Biochemist: Which surface of the target does this nanobody cover?

Structural biologist: A helical face of a MarR family DNA-binding transcriptional regulator from Eubacteriales. Two stretches far apart in sequence come together there, presenting a mix of hydrophobic and charged side chains.

Biochemist: Here is the target, possibly one domain of the full protein: MLPILSYVQHYKKYHAARFEVASVQYGLNQLEIDILLFLHNNPDCRTASDICRYRGLAKSNVSAAVERLRARGVLTVSPAPDNRRQRLLGFAPDALPMVAVLADIQRCSLEPLFAGFTAQEQQTLQDYLRRMDANLLRELNKE

And the starting nanobody: DVQLQASGGGSVQAGGSLRLSCVASQNIFPNSVSGWYRQVPGSQRERVALIVSSLTNYAGSVEGRFTISRDNAKNSIYLQMNNLKPEDSAVYYCRAKSLSDYWGQGTQVTVSS

Structure prediction before any mutation:
Amino acid sequence: MLPILSYVQHYKKYHAARFEVASVQYGLNQLEIDILLFLHNNPDCRTASDICRYRGLAKSNVSAAVERLRARGVLTVSPAPDNRRQRLLGFAPDALPMVAVLADIQRCSLEPLFAGFTAQEQQTLQDYLRRMDANLLRELNKE
Amino acid sequence: DVQLQASGGGSVQAGGSLRLSCVASQNIFPNSVSGWYRQVPGSQRERVALIVSSLTNYAGSVEGRFTISRDNAKNSIYLQMNNLKPEDSAVYYCRAKSLSDYWGQGTQVTVSS
Repeated sequence: MLPILSYVQHYKKYHAARFEVASVQYGLNQLEIDILLFLHNNPDCRTASDICRYRGLAKSNVSAAVERLRARGVLTVSPAPDNRRQRLLGFAPDALPMVAVLADIQRCSLEPLFAGFTAQEQQTLQDYLRRMDANLLRELNKE
Repeated sequence: DVQLQASGGGSVQAGGSLRLSCVASQNIFPNSVSGWYRQVPGSQRERVALIVSSLTNYAGSVEGRFTISRDNAKNSIYLQMNNLKPEDSAVYYCRAKSLSDYWGQGTQVTVSS
């Protein structure tokens, strides 16, 4: 049994299940929730291209979801000052309370995973995962 | 090991009120999707109310009459049930789901006409 593979699948199901109430309450599907959380957690990543690149998501699916979020008044889209063809994503002010709730749900989903871990063990685990991800990204960028 | 203890059930006339309580042996509710379910004999448990973060959600049949709340200092969630109807009669179970899925033992609510 490979623990890392099992963990990844279990975590995906666990994480998604925690957003079911928010999905119903706000009328959002999981892709839309994932996009909002990505933009919240990565304030320097402001384009649909950033979402696709860092989340490994299909461009057409991201574009459709961003347009739905814009049409509902959740996201704003504006041209970049330096490049009018580049579209910058932001949160509409009225959406900020909803995004904060989604972020709180995400934060609370992570805390129980570290029950029984010392602070040093948590830091070491995060460091190892960061190193593994860096190795993965290097392999994925090879031609 | 976490245990949930449900209480507050009983018999009441239609139109009456009851408040259910669920106390956890550890402080698990802030990090859980928590709530109340109910079951009549011969049927599956049905969702009544959920609370996660600051969000609450209710089954359509109880919306406007029932209110779920959480008190982190007391390791508890509550269900305030107003304007009770005979169809609300059931065993009510509290639940807290995080990495593990914890259920209370249930408390009977009986609403008479």

Numbering runs sequentially along each chain, with no antibody scheme. How do the two meet, and what are the substitution effects based on?

Structural biologist: The structures and the effects judged at their interfaces are all computed, not measured. In the nanobody's CDR1, N31 makes a backbone hydrogen bond to target R18 and rests on target P112, while V33 leans against that same arginine. In CDR2, L50, V52 and L55 gather around target V21, and S53 hydrogen-bonds to target D104. In CDR3, L99 lies against target Y14, P112 and L113.

Biochemist: What does the first trial, N31M, do?

Structural biologist: It is predicted to be tolerated, with binding about unchanged. Methionine keeps target P112 and adds Y14, but the backbone hydrogen bond to target R18 passes to binder P30. Other contacts come and go, including the loss of binder L99's contact with target L113. The exchanges seem to cancel, and the starting design remains the current lead.

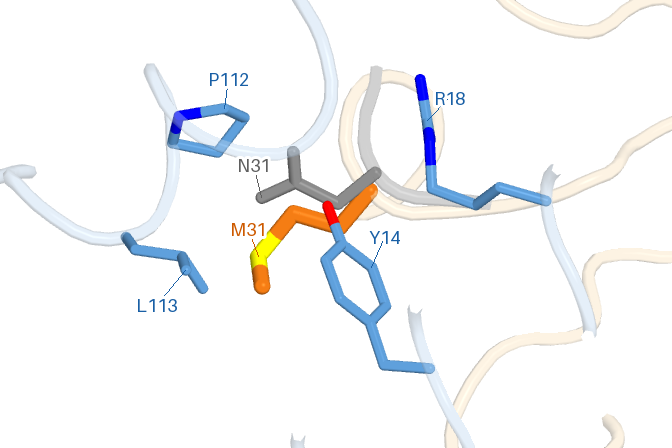
N31M near target Y14, R18, P112 and L113, with the old binder laid onto the new pose; close-ups show the old side chain gray, the new one orange and target residues blue. Here and below, any dashes link polar atoms that lie close in one sampled model; the discussion ignores those that don't recur across predictions.

Biochemist: And S53R, in CDR2?

Structural biologist: Predicted binding is much weaker, so it is dropped. Serine hydrogen-bonds to target D104, and although arginine might in principle pair with that acid, the variant has no reliable docked arrangement. Perhaps such a long side chain doesn't fit there.

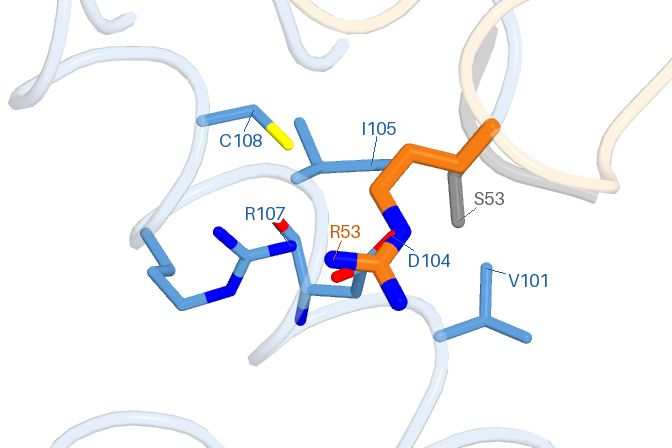
S53R laid onto the earlier design's pose, near target D104, I105, R107 and C108.

Biochemist: What about V52F/S53D/L99V?

Structural biologist: That is predicted to be very damaging, and the current lead stands. It enlarges a valine lying against target V21 and I105, puts an acid beside target D104, and shortens the CDR3 leucine. Charge repulsion is plausible, but the binder's placement is uncertain and no single substitution can be blamed.

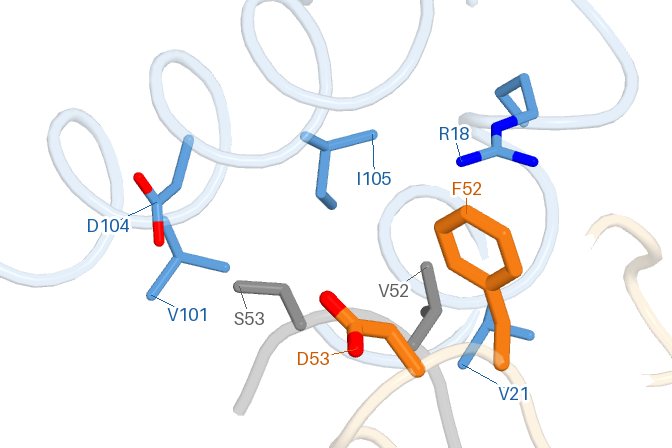
V52F and S53D with target R18, V21, D104 and I105.

Biochemist: How does N31A/S53L/S54R fare?

Structural biologist: It is expected to be a far weaker binder and is set aside. Leucine cannot make serine's hydrogen bond to target D104, alanine offers less surface to target P112, and arginine adds bulk where serine only grazes target V101. Without a dependable complex, those remain possible causes.

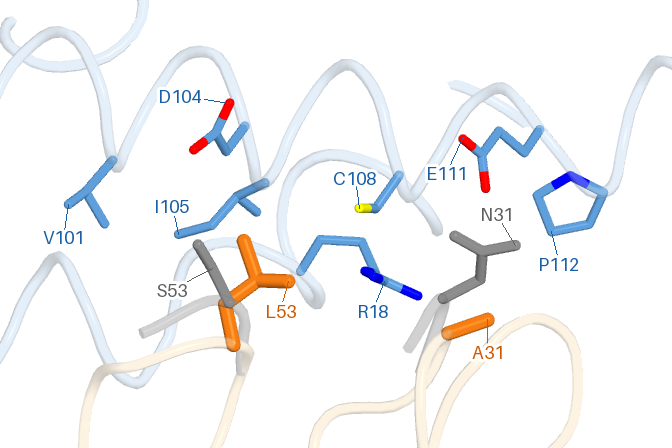
S53L and N31A with target R18, D104, I105 and P112.

Biochemist: And S54D alone?

Structural biologist: Predicted affinity is far lower, with no convincing binding mode, so serine stays. Its faint contact with target V101 doesn't explain so large an effect. The loop may need serine for its shape, or the site may accept neither charge nor bulk.

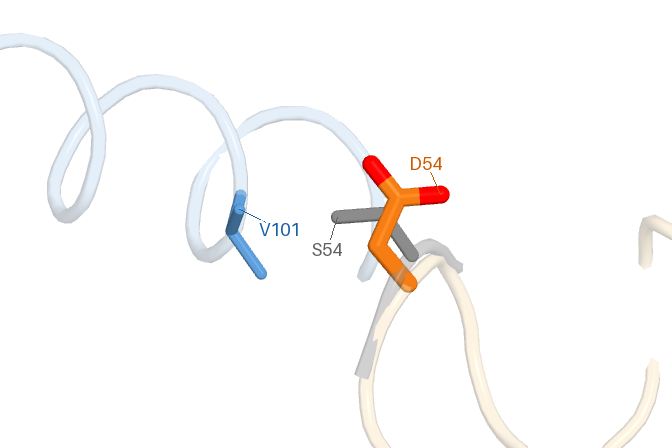
S54D beside target V101.

Biochemist: Back in CDR1, what happens with V33T?

Structural biologist: It is predicted to boost binding, and becomes the current lead. Valine presses against target R18, whereas threonine only brushes it, so the contacts don't account for the gain. Swapping a methyl for a hydroxyl preserves the branched shape and may better suit the polar surroundings of an arginine.

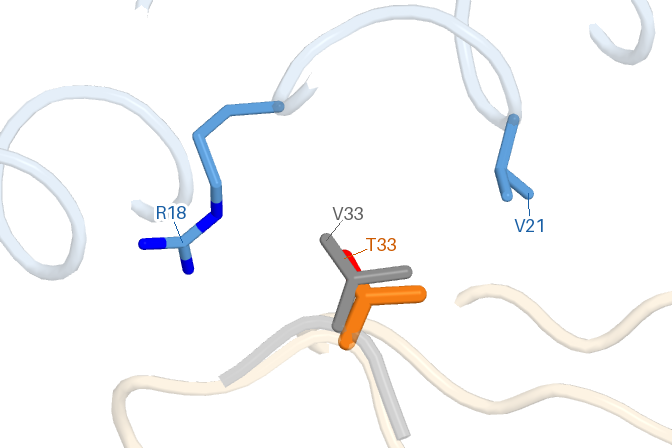
V33T with target R18 and V21.

Biochemist: On that background, what does S32D/S53G/L99F do?

Structural biologist: It is predicted to diminish binding sharply and isn't kept. Binder S32 only skims target R18, and an acid there could conceivably attract it. But glycine removes the hydroxyl that bonds to target D104, and phenylalanine brings a rigid ring to target Y14, P112 and L113. No trustworthy structure emerges to separate those effects.

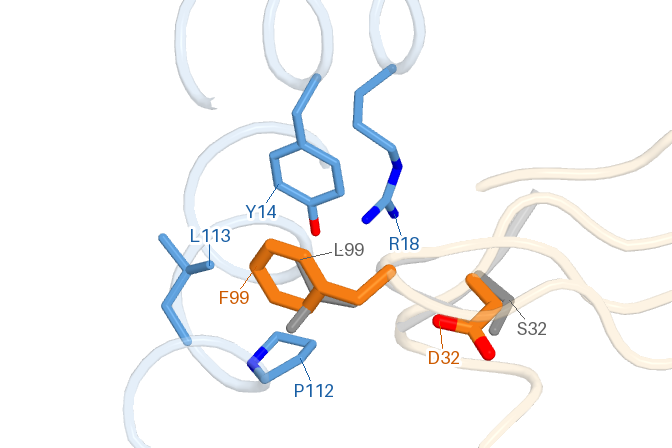
L99F and S32D laid onto the earlier design's pose, near target Y14, R18, P112 and L113.

Biochemist: What about L99Y by itself?

Structural biologist: Predicted binding is far weaker, leaving the current lead in place. Leucine fits against target Y14, P112 and L113, while the tyrosine variant cannot be placed with confidence. I would infer that its ring is too large, or its hydroxyl too polar, for that patch.

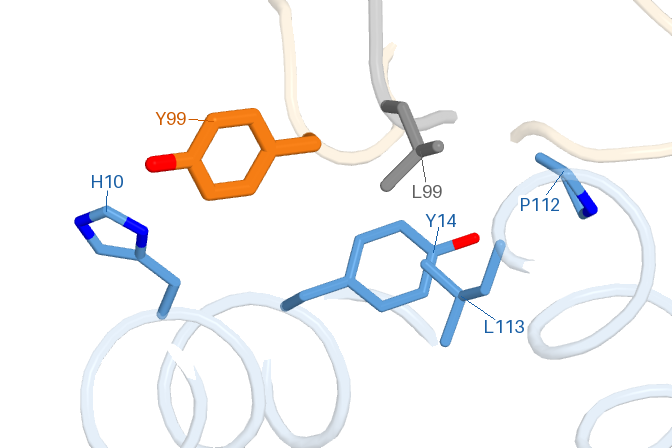
L99Y with target H10, Y14, P112 and L113.

Biochemist: And L99E?

Structural biologist: This substitution is also predicted to be severely damaging, and is discarded. Its geometry is unresolved, but a carboxylate replacing leucine on that largely nonpolar patch would probably shed water without gaining a compensating partner.

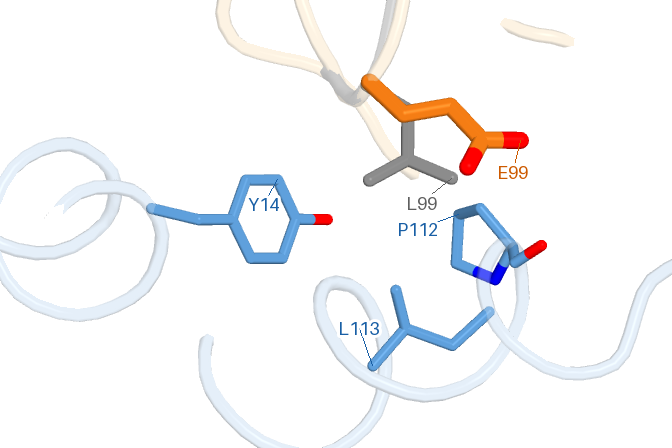
L99E laid onto the earlier design's pose, near target Y14, P112 and L113.

Biochemist: How does the trial with S32Y/S54I/L55S turn out?

Structural biologist: Predicted affinity is much lower, so none is retained. Binder L55 nestles among target V21, A22, Q25, Y26 and V101, and a small polar serine could hardly fill that space. That is a likely cost, though two lightly engaged serines also become bulky, and the complex is too uncertain to interpret.

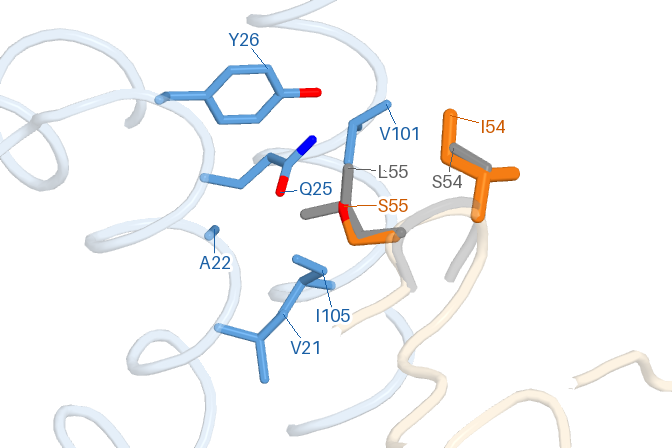
L55S and S54I laid onto the earlier design's pose, near target V21, A22, Q25, Y26 and V101.

Biochemist: What does L99V do alone?

Structural biologist: It is predicted to be advantageous and joins V33T in the current lead. Valine still reaches target Y14, P112 and L113, and neighbouring binder S98 now touches target P112. A shorter hydrophobic side chain may let the loop settle closer. This also suggests that L99V wasn't the main liability in V52F/S53D/L99V.

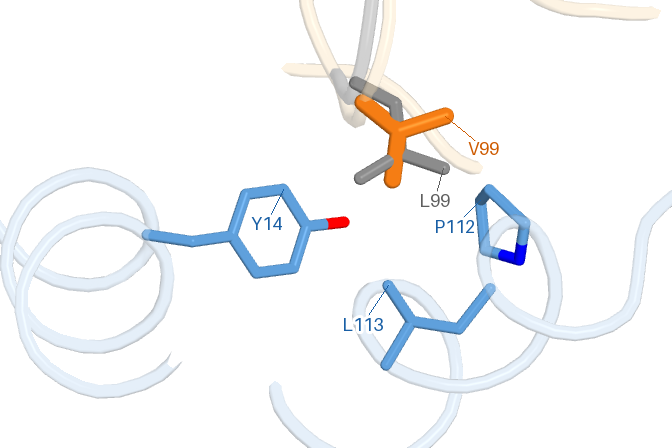
L99V with target Y14, P112 and L113.

Biochemist: And T33V/V52F/K97S?

Structural biologist: That combination is predicted to diminish binding greatly, so the current lead holds. The restored valine leans on target R18 again. Phenylalanine keeps target I105 and trades V21 for R18 and C108. Binder S97 gains a backbone hydrogen bond to target R18, while binder S98 loses target P112. Undoing V33T probably costs something, but these contacts don't explain the size of the drop.

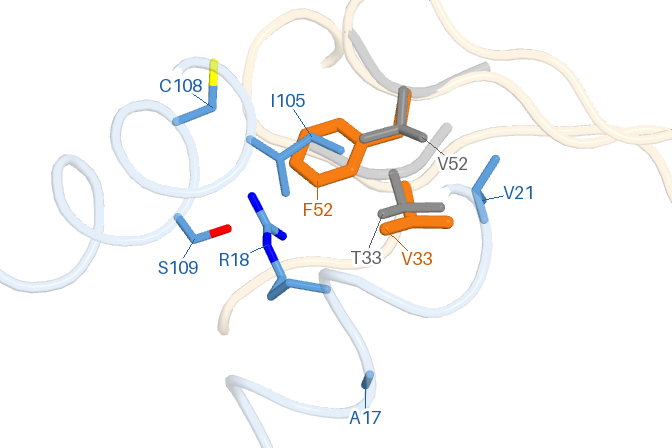
V52F and T33V with target R18, V21, I105 and C108.

Biochemist: What comes of S32D/S53M/S98M?

Structural biologist: It is expected to be a much weaker binder and is dropped. Methionines replace the serines touching target D104, I105 and P112, an acid arrives near target R18, and no clear docking survives. Every variant replacing binder S53 so far fares badly, although only S53R isolates that position.

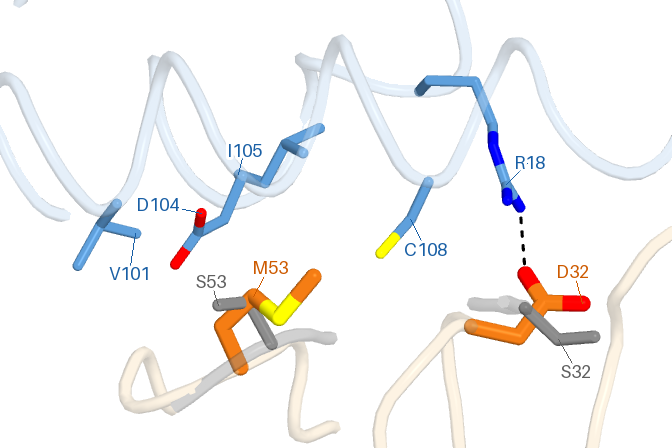
S53M and S32D with target R18, D104, I105 and C108.

Biochemist: How about N31M/K97R/D101E?

Structural biologist: Predicted affinity is higher, and all three enter the current lead. Binder K97 has no steady partner, but arginine lies against target A17 and forms a salt bridge with target E20. Methionine touches target Y14 and P112, giving up asparagine's hydrogen bonds to target R18 and E111. Binder position 101 makes no lasting contact before or after.

The nanobody also shifts. Its P30 backbone bonds to target R18 and its T33 to the backbone of target A17, while its S98 and V99 leave target P112, and V99 leaves target Y14 too. The salt bridge is an attractive explanation, since N31M alone is about neutral on the starting background, but no variant isolates K97R.

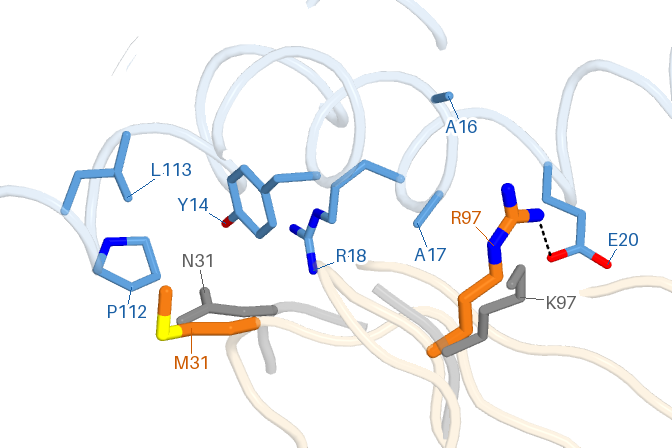
N31M and K97R near target Y14, A17, R18, E20 and P112, with the old binder laid onto the new pose.

Biochemist: And S34V/V52F/S98I?

Structural biologist: Predicted binding is stronger, making this the current lead. Phenylalanine keeps target R18 and I105, releases V21 and reaches C108 and S109. Isoleucine retains serine's contact with target Y14 and adds a backbone hydrogen bond to target R18. That arginine also bonds to binder T33 and the M31 backbone, in place of P30. Binder position 34 has no steady target contact either way.

The three substitutions share the credit. V52F also appears in two unfavorable combinations, so its effect may depend on its neighbours, or be outweighed by them.

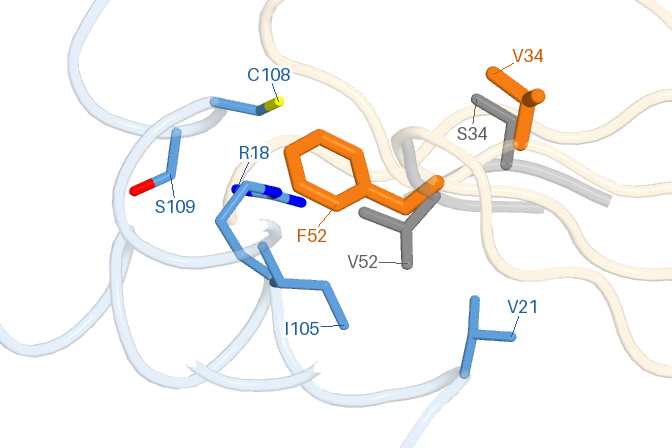
V52F and S34V with target R18, V21, I105, C108 and S109.

Biochemist: Which design is best overall?

Structural biologist: That one, carrying N31M/V33T/S34V/V52F/K97R/S98I/L99V/D101E. It is expected to be a far stronger binder than the start, and its interface is confidently predicted.

Its sequence is: DVQLQASGGGSVQAGGSLRLSCVASQNIFPMSTVGWYRQVPGSQRERVALIFSSLTNYAGSVEGRFTISRDNAKNSIYLQMNNLKPEDSAVYYCRARIVSEYWGQGTQVTVSS

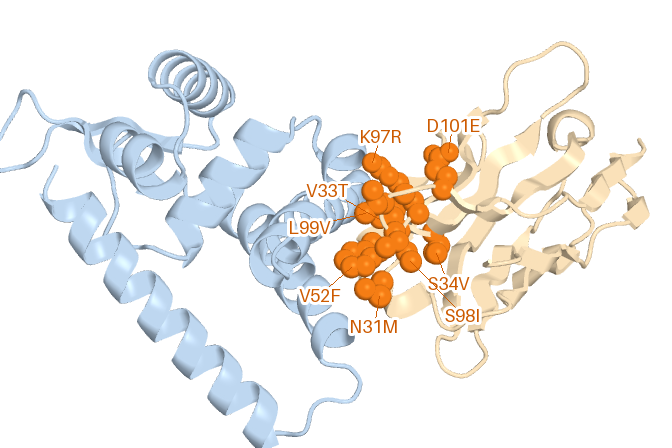
The whole final complex, with the target pale blue, the binder pale orange and side chains that differ from the start as orange spheres.

Biochemist: So what does this target want from a binder?

Structural biologist: The predictions favor hydrophobic coverage combined with well-placed polar partners. Binder L50 and L55 cover target V21, with L55 extending to target Y26 and V101. In this setting, an aromatic binder F52 spans target R18, I105, C108 and S109, while nonpolar binder M31, I98 and V99 surround target Y14.

For the polar partners, binder R95 and R97 form salt bridges with target E20, and binder N57 hydrogen-bonds to target Q25. A small hydroxyl-bearing residue, binder T33, joins backbone groups from CDR1 and CDR3 in holding target R18.

The predictions also favor keeping the binder's serines at 53 and 54, a compact aliphatic residue at 99 and, on less direct evidence, leucine at 55. They argue against arginine at 53, aspartate at 54, and tyrosine or glutamate at 99. Even a position with hardly any contact can be costly to change.